Fitting a nanobody to an NADPH-dependent FMN reductase

The surface this nanobody covers is made of a helix near the start of the target chain, the strand beside it and parts of nearby helices. The target is an NADPH-dependent FMN reductase from Lactobacillaceae, possibly just one domain of it. All structures here are computed, and each change in binding reflects how a structure prediction model rates the interface, not a measurement.

Target sequence: MKKIALIIGSNRSQRVALSIGQWALNQLQSEAFTVDMIDLADINLPWLDEPEIPAKGNYQLESTQKWSGLVASYDGFIMLYPQYNWGYPAVLKNALDSLYAEWHNKPVSLISYGSHGGF

Starting nanobody: DVQLVESGGGLVQPGGSLRLSCAASGDIISLANTGWYRQAPGKQRELVATITPDGSTKYADSVKGRFTISRDNAKNTVYLQMNSLRPEDTAVYYCNALVEIGPNIYRLYWGQGTLVTVSS

Backbone model:
Amino acid sequence: MKKIALIIGSNRSQRVALSIGQWALNQLQSEAFTVDMIDLADINLPWLDEPEIPAKGNYQLESTQKWSGLVASYDGFIMLYPQYNWGYPAVLKNALDSLYAEWHNKPVSLISYGSHGGF
Amino acid sequence: DVQLVESGGGLVQPGGSLRLSCAASGDIISLANTGWYRQAPGKQRELVATITPDGSTKYADSVKGRFTISRDNAKNTVYLQMNSLRPEDTAVYYCNALVEIGPNIYRLYWGQGTLVTVSS
Repeated sequence: MKKIALIIGSNRSQRVALSIGQWALNQLQSEAFTVDMIDLADINLPWLDEPEIPAKGNYQLESTQKWSGLVASYDGFIMLYPQYNWGYPAVLKNALDSLYAEWHNKPVSLISYGSHGGF
Repeated sequence: DVQLVESGGGLVQPGGSLRLSCAASGDIISLANTGWYRQAPGKQRELVATITPDGSTKYADSVKGRFTISRDNAKNTVYLQMNSLRPEDTAVYYCNALVEIGPNIYRLYWGQGTLVTVSS
């Protein structure tokens, strides 16, 4: 069974992200694969604080090692994030940039939604 | 792994009442967003009611004032009390739960459904 991660790339209220994520999960249900929702808001990755580049795979921080193990366990990814003026949220970029090999040869889709959240 | 089992469906006359139950296999109902959905033949599955861990509820306009979602955390069960039933309420009713299966990792579970038929 293929495992897909629906990654919610927002550092805003968990309630809004969960509501949108749950809607997406309802649309994605399939007998061919399972989909887990991962909320980045509380994953607590430090801002690119590893002593070496991700391409070397020598992660020193426990938070990065946990994130690496989690990402490695999925076969594909859907990134769901609020549309900001100039791209996607910093928390999502940090999560993507923290790893290298774990993303290779896995399908990735990006889905933005058109609310900046009224706070 | 979580399993949800609905029960309480059946045949009822217009104006009647039924109480649906959704029993979870794990001790998760107090911590999960849970809800009831329904699907009539040939139609899309639609939201009926939801309840959040803090007890907040939301209802579809078509059922407000007639249906009540509730839960019993000790029994790990979510209920849908359905009063003043109408033929339009005929559908398969499904419960679901959005369950945290690890730190910040959520999975949506669905029950198998229970048929409610409202007919004279």

Numbering is sequential along each chain, with no antibody scheme applied. Mutations are always in the binder. Each round is built on, and compared with, the best design so far, called the working design.

Q: In the starting design, neither Thr34 in CDR1 nor Pro103 in CDR3 makes steady contact with the target. What does Thr34Ala/Pro103Glu do?

A: Predicted binding is stronger, and both mutations enter the working design. Ala34 grazes target Gln22, and Glu103 just reaches target Lys66. Binder Ala32 and Asn33 settle against target Leu18, with Asn33 also hydrogen bonding to target Ser19. Binder Leu98 loses its contact with target Gln22, and binder Asn104 its backbone hydrogen bond with target Asp39. A closer fit of CDR1 and an acid near a lysine may both help, but their shares cannot be separated.

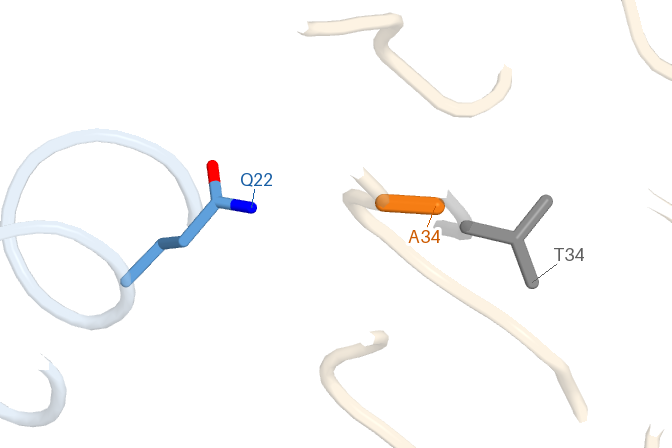
Thr34Ala near target Gln22, with the old side chain gray, the new one orange and target residues blue. Dashes in these pictures mark polar contacts in a single prediction; the text counts only contacts that most of the models share.

Q: In CDR3, Leu98 rests on target Leu18, and Arg107 forms a salt bridge with target Asp36. How does Leu98Gln/Arg107Asp fare?

A: The modelled interaction gets much weaker, and the nanobody cannot be placed reliably. One mutation makes a hydrophobic contact polar, while the other puts an acid opposite an acid. Either could be responsible, and neither is kept.

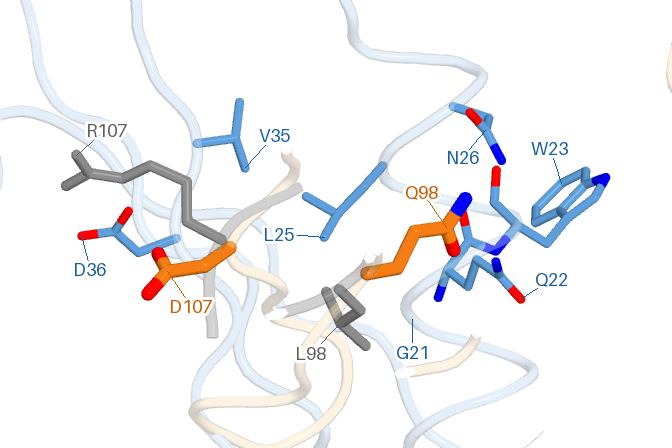
Leu98Gln/Arg107Asp overlaid on the earlier pose, with target residues including Gln22, Leu25 and Asp36.

Q: Asn33 lies against target Leu18 and hydrogen bonds to target Ser19 and Gln22, while Leu98 also touches that leucine. What follows from Asn33Asp/Leu98Tyr?

A: This variant is far inferior by the score, has no dependable pose and is dropped. Aspartate adds charge beside a hydrophobic residue and lacks the amide's hydrogen bond donor, while tyrosine may be too bulky. The pairing leaves the cause open.

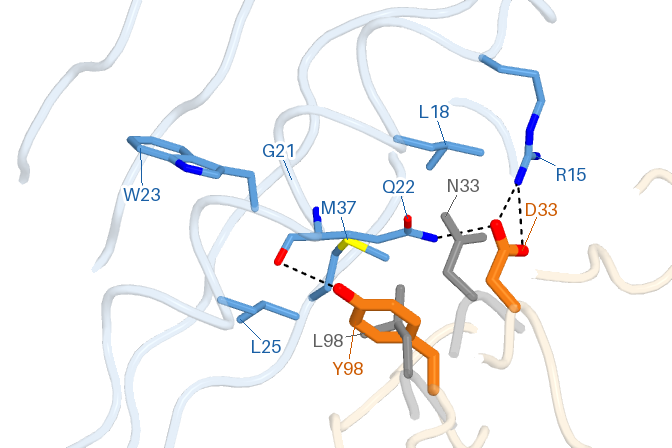
Asn33Asp/Leu98Tyr among target residues including Arg15, Leu18, Gln22 and Met37.

Q: Ala32 sits against target Leu18, and Ile105 in CDR3 against target Asp36 and Leu70. What is the effect of Ala32Ile/Ile105Val?

A: Predicted binding is about the same, so the working design stands. Val105 keeps both contacts, whereas Ile32 only skims target Leu18. Binder Leu108 gains contact with target Gln22, but binder Asn33 leaves target Leu18. Hydrogen bonds from binder Tyr37 to target Asn26 and from binder Ser56 to target Arg15 also disappear. Valine seems large enough to do isoleucine's job here.

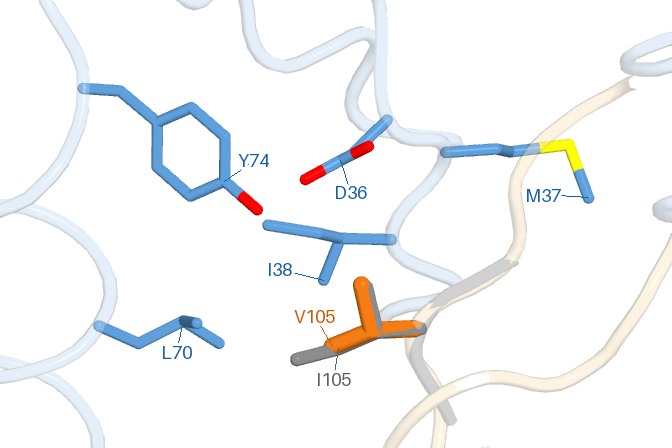
Ile105Val beside target Asp36, Ile38, Leu70 and Tyr74.

Q: Ser56 in CDR2 hydrogen bonds to target Arg15. Asn104 in CDR3 lies against target Asp42 and hydrogen bonds to its backbone. What happens with Ser56Asn/Asn104Ser?

A: The modelled interaction hardly changes, and the pair is not adopted. Asn56 only brushes target Arg15, and Ser104 stays against target Asp42 without the hydrogen bond. Both lost bonds appear dispensable, perhaps because water can satisfy the same groups.

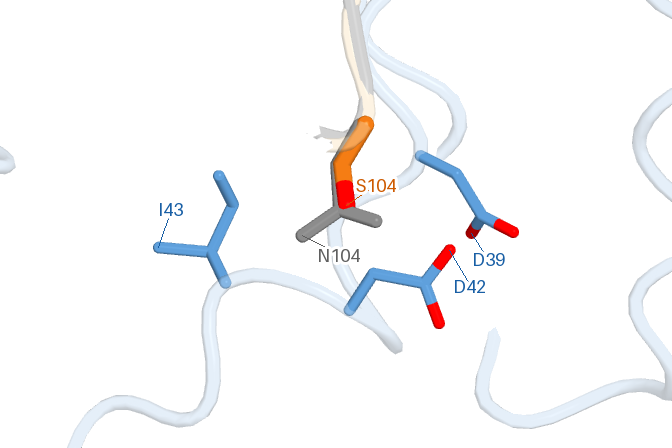
Asn104Ser with target Asp39, Asp42 and Ile43.

Q: Leu98 leans on target Leu18. What does Leu98Asp do by itself?

A: Predicted binding is much weaker, with no trustworthy placement, and leucine stays. This time the loss belongs to position 98 alone. A short, charged side chain is probably costly to bury against a hydrocarbon surface.

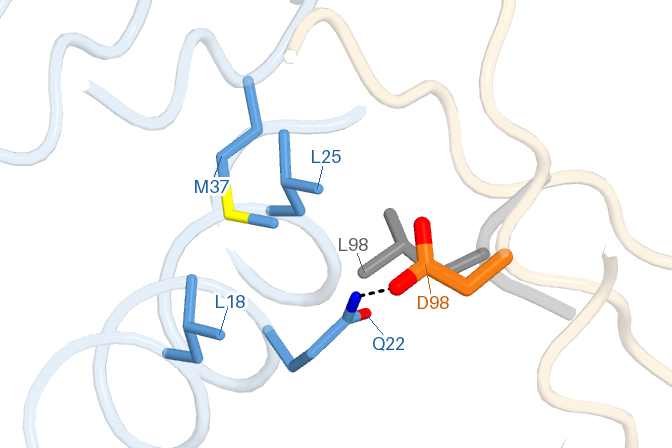
Leu98Asp with target Leu18, Gln22, Leu25 and Met37.

Q: Glu103 is in slight contact with target Lys66, and Leu98 still meets target Leu18. Where does Leu98Asn/Glu103Ile lead?

A: By the score it is far inferior, and it is discarded. The model finds no convincing arrangement for the complex. Asparagine is uncharged but still polar, so the loss of leucine could explain the result, although removing the acid near target Lys66 may contribute.

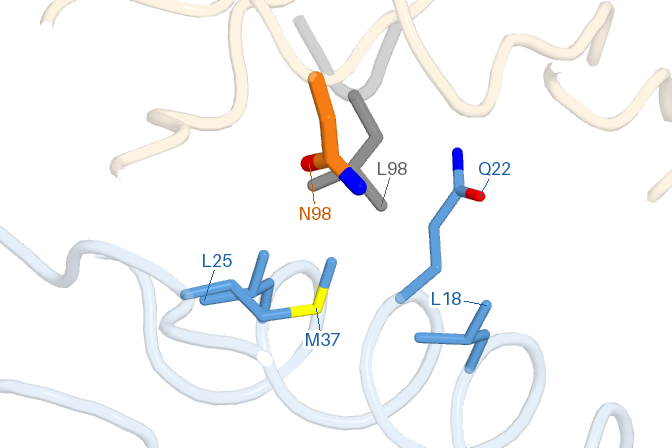
Leu98Asn with target Leu18, Gln22, Leu25 and Met37.

Q: Ala32 touches target Leu18, and Arg107 pairs with target Asp36. How does the design respond to Ala32Gln/Arg107Gly?

A: The modelled interaction weakens sharply, the pose becomes uncertain and the working design is unchanged. Glycine cannot form the salt bridge and may loosen CDR3. Glutamine also brings a polar group toward target Leu18, so the blame cannot be assigned.

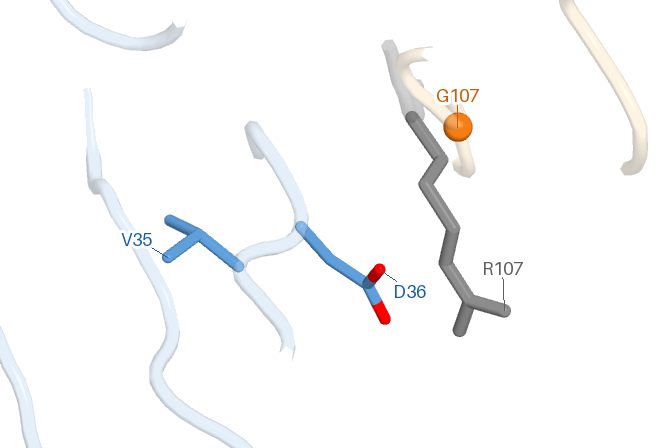
Arg107Gly overlaid on the earlier pose, beside target Val35 and Asp36.

Q: Two CDR2 residues engage target Arg15, Asp54 through a salt bridge and Ser56 through a hydrogen bond. What comes of Asp54Gln/Ser56Ala?

A: The two designs are about level by the score, and the existing one is retained. Gln54 makes only glancing contact with target Arg15, and Ala56 has no steady partner. These polar links apparently add little, a reminder that a salt bridge in a model need not be an important one.

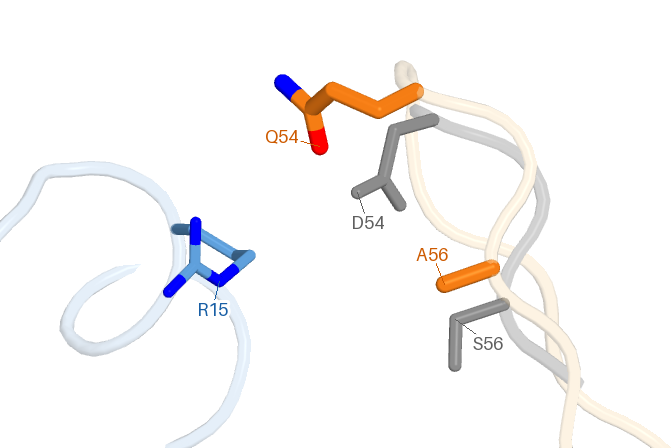
Asp54Gln/Ser56Ala next to target Arg15.

Q: Ala34 lightly touches target Gln22, while Asn104 contacts target Asp42 and hydrogen bonds to its backbone. What does Ala34Glu/Asn104Ile bring?

A: Predicted binding holds roughly steady, and neither mutation goes forward. Glu34 touches target Gln22 just as lightly. Ile104 spreads across target Ile38, Asp42 and Ile43 and makes a backbone hydrogen bond with target Asp39. The contacts do not explain why this broader fit brings no gain.

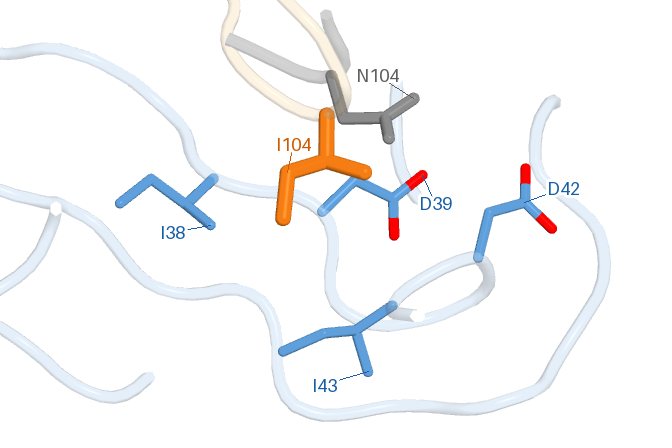
Asn104Ile among target Ile38, Asp39, Asp42 and Ile43.

Q: Gly35 in CDR1 is only just in contact with target Gln22. What is the result of Gly35Ile?

A: The modelled interaction gets stronger, and Ile35 joins the working design. It sits firmly against target Gln22. Binder Asn96 now hydrogen bonds to that glutamine through both backbone and side chain, and binder Pro53 meets target Leu18. The hydrogen bonds from binder Tyr37 to target Asn26 and from binder Ser56 to target Arg15 are lost. Isoleucine likely fills space that glycine left empty, covering the glutamine's carbon stem while its amide stays available for bonding.

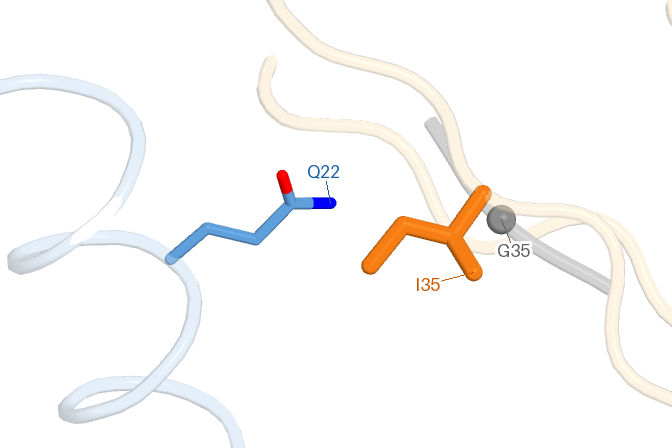
Gly35Ile beside target Gln22.

Q: Pro53 in CDR2 now rests against target Leu18. How does Pro53Leu compare?

A: There is no real change in predicted binding, so proline remains. Leu53 touches the same target leucine, and the backbone of binder Asn33 gains a hydrogen bond to target Gln22. Either nonpolar side chain seems adequate for this contact.

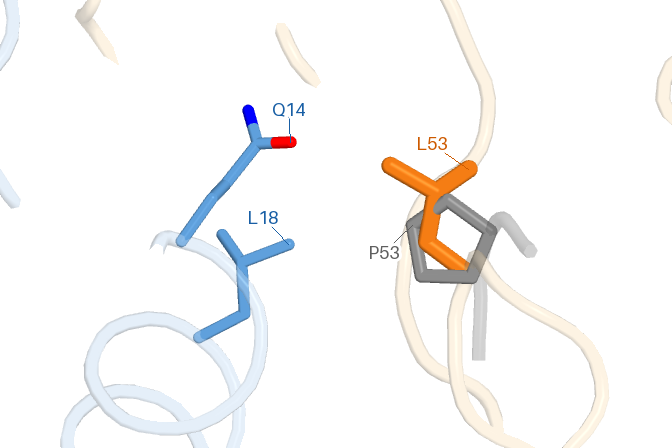
Pro53Leu with target Gln14 and Leu18.

Q: Arg107 holds its salt bridge with target Asp36. What happens when Arg107Gln is the only mutation?

A: Predicted binding is far weaker, and the variant is set aside. The nanobody takes a different pose, in which Gln107 hydrogen bonds to the side chain and backbone of target Ser112. Glutamine is fairly long and polar but neutral, which suggests that arginine's charge helps anchor CDR3 at the original site.

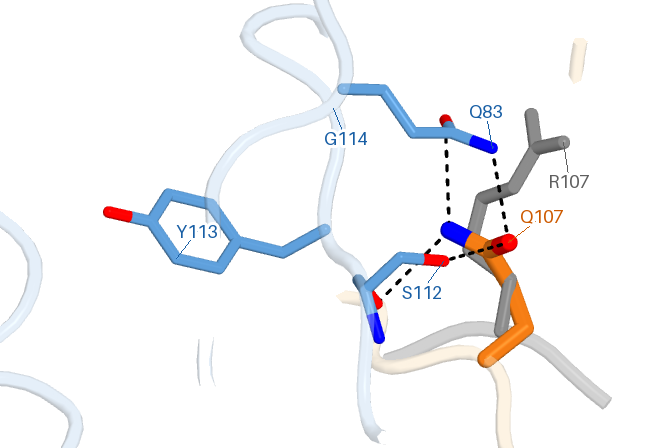
Arg107Gln near target Gln83, Ser112, Tyr113 and Gly114, with the earlier binder overlaid on the variant's pose.

Q: Tyr106 in CDR3 hydrogen bonds to target Gln14, lies against target Leu18 and Met37, and shares a backbone hydrogen bond with that methionine. What does Tyr106Arg do?

A: The variant is superior by the score and becomes the working design. Arg106 keeps the contact with target Leu18 and the backbone bond, and adds a salt bridge with target Asp42. It gives up the bond to target Gln14 and the packing against target Met37, while binder Asn104 loses its hydrogen bond to target Asp42. Arginine probably suits this spot because its stem can cover the leucine while its charged tip reaches the acid.

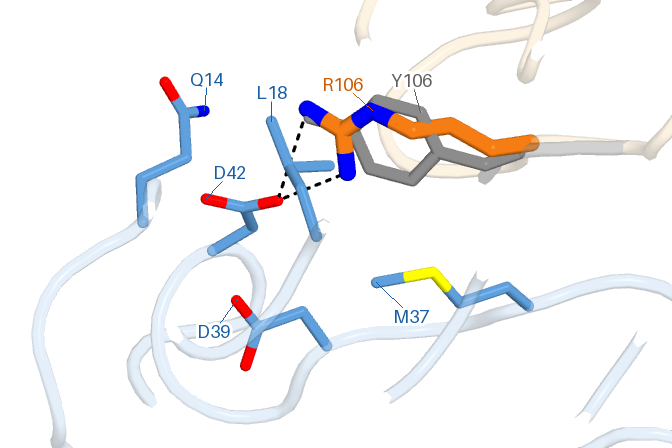
Tyr106Arg among target Gln14, Leu18, Met37, Asp39 and Asp42.

Q: Leu108 in CDR3 nestles against target Gln22, Leu25 and Asn26. What is the outcome of Leu108Ile?

A: The modelled interaction becomes much weaker, no reliable pose emerges and leucine is kept. The two side chains are equal in size and similarly hydrophobic, so shape is the likely cause. Isoleucine branches closer to the backbone and may not fit against the target helix.

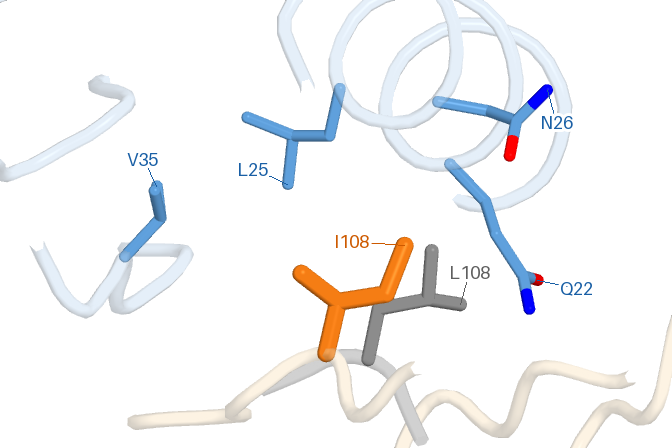
Leu108Ile with target Gln22, Leu25, Asn26 and Val35.

Q: Thr52 in CDR2 lies against target Arg15, and Arg107 is paired with target Asp36. How does Thr52Glu/Arg107Asn turn out?

A: It is far inferior by the score and is not carried forward. The model cannot settle on a placement. Since losing Arg107 alone does comparable damage, the missing salt bridge is a sufficient explanation, and the effect of Glu52 remains unknown.

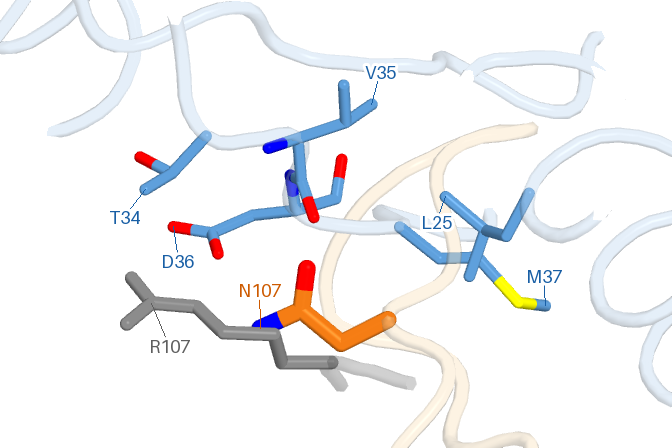
Arg107Asn overlaid on the earlier pose, with target residues including Thr34, Val35, Asp36 and Met37.

Q: Leu98 now contacts target Leu18, Gln22 and Met37. What does Leu98Thr do to the interface?

A: Predicted binding gets much weaker, the pose is unreliable and the working design stands. Threonine is shorter and more polar, and probably cannot fill the same space. Every replacement tried here accompanies a large loss, and aspartate and threonine each cause one alone, pointing to a need for leucine's size and nonpolar character.

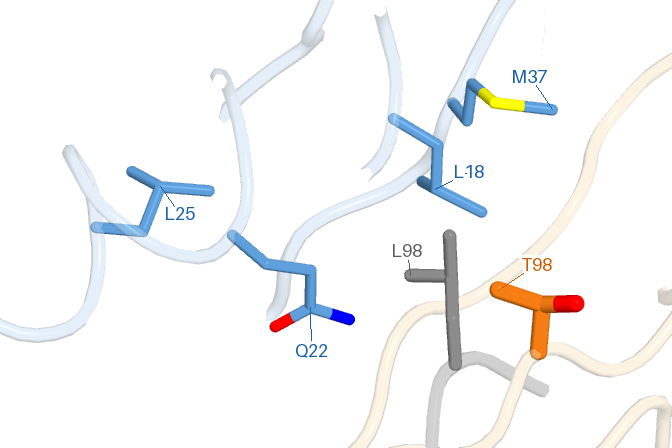
Leu98Thr with target Leu18, Gln22, Leu25 and Met37.

The best design overall carries Thr34Ala/Gly35Ile/Pro103Glu/Tyr106Arg. Its predicted binding is much stronger than that of the starting nanobody, though the modelled interface is only moderately confident.

Final nanobody: DVQLVESGGGLVQPGGSLRLSCAASGDIISLANAIWYRQAPGKQRELVATITPDGSTKYADSVKGRFTISRDNAKNTVYLQMNSLRPEDTAVYYCNALVEIGENIRRLYWGQGTLVTVSS

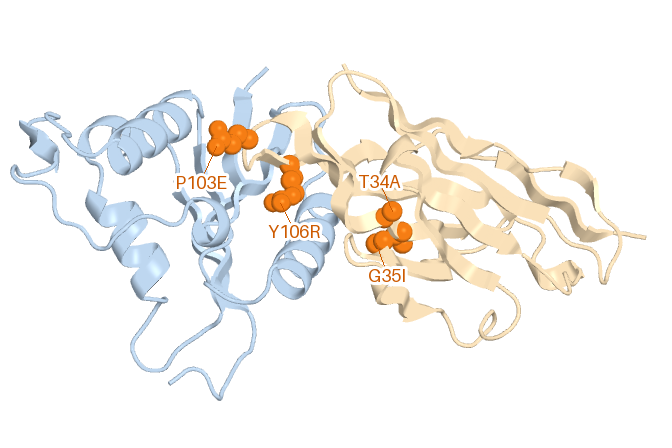
The whole final complex, with the target pale blue, the binder pale orange and side chains that differ from the start shown as orange spheres.

The predictions favor a binder that fits closely over target Leu18, Gln22, Leu25 and Met37. That calls for leucine at binder positions 98 and 108, and for isoleucine rather than glycine at 35. Small nonpolar residues at binder positions 32 and 53 help cover target Leu18, and binder Asn96 supplies hydrogen bonds to target Gln22 and Asn26.

Beside this patch, the predictions favor complementary charges on CDR3: Arg107 for target Asp36, and Arg106 for target Asp42 with its backbone bonded to target Met37. Binder Glu103 pairs with target Lys66 in the final model, though its benefit is never isolated from that of Ala34. Binder positions 53, 54, 56, 104 and 105 appear more forgiving, at least for the substitutions tried. The changes to avoid, by these predictions, are polar or charged residues at 98, loss of the positive charge at 107, and even a swap as mild as isoleucine at 108.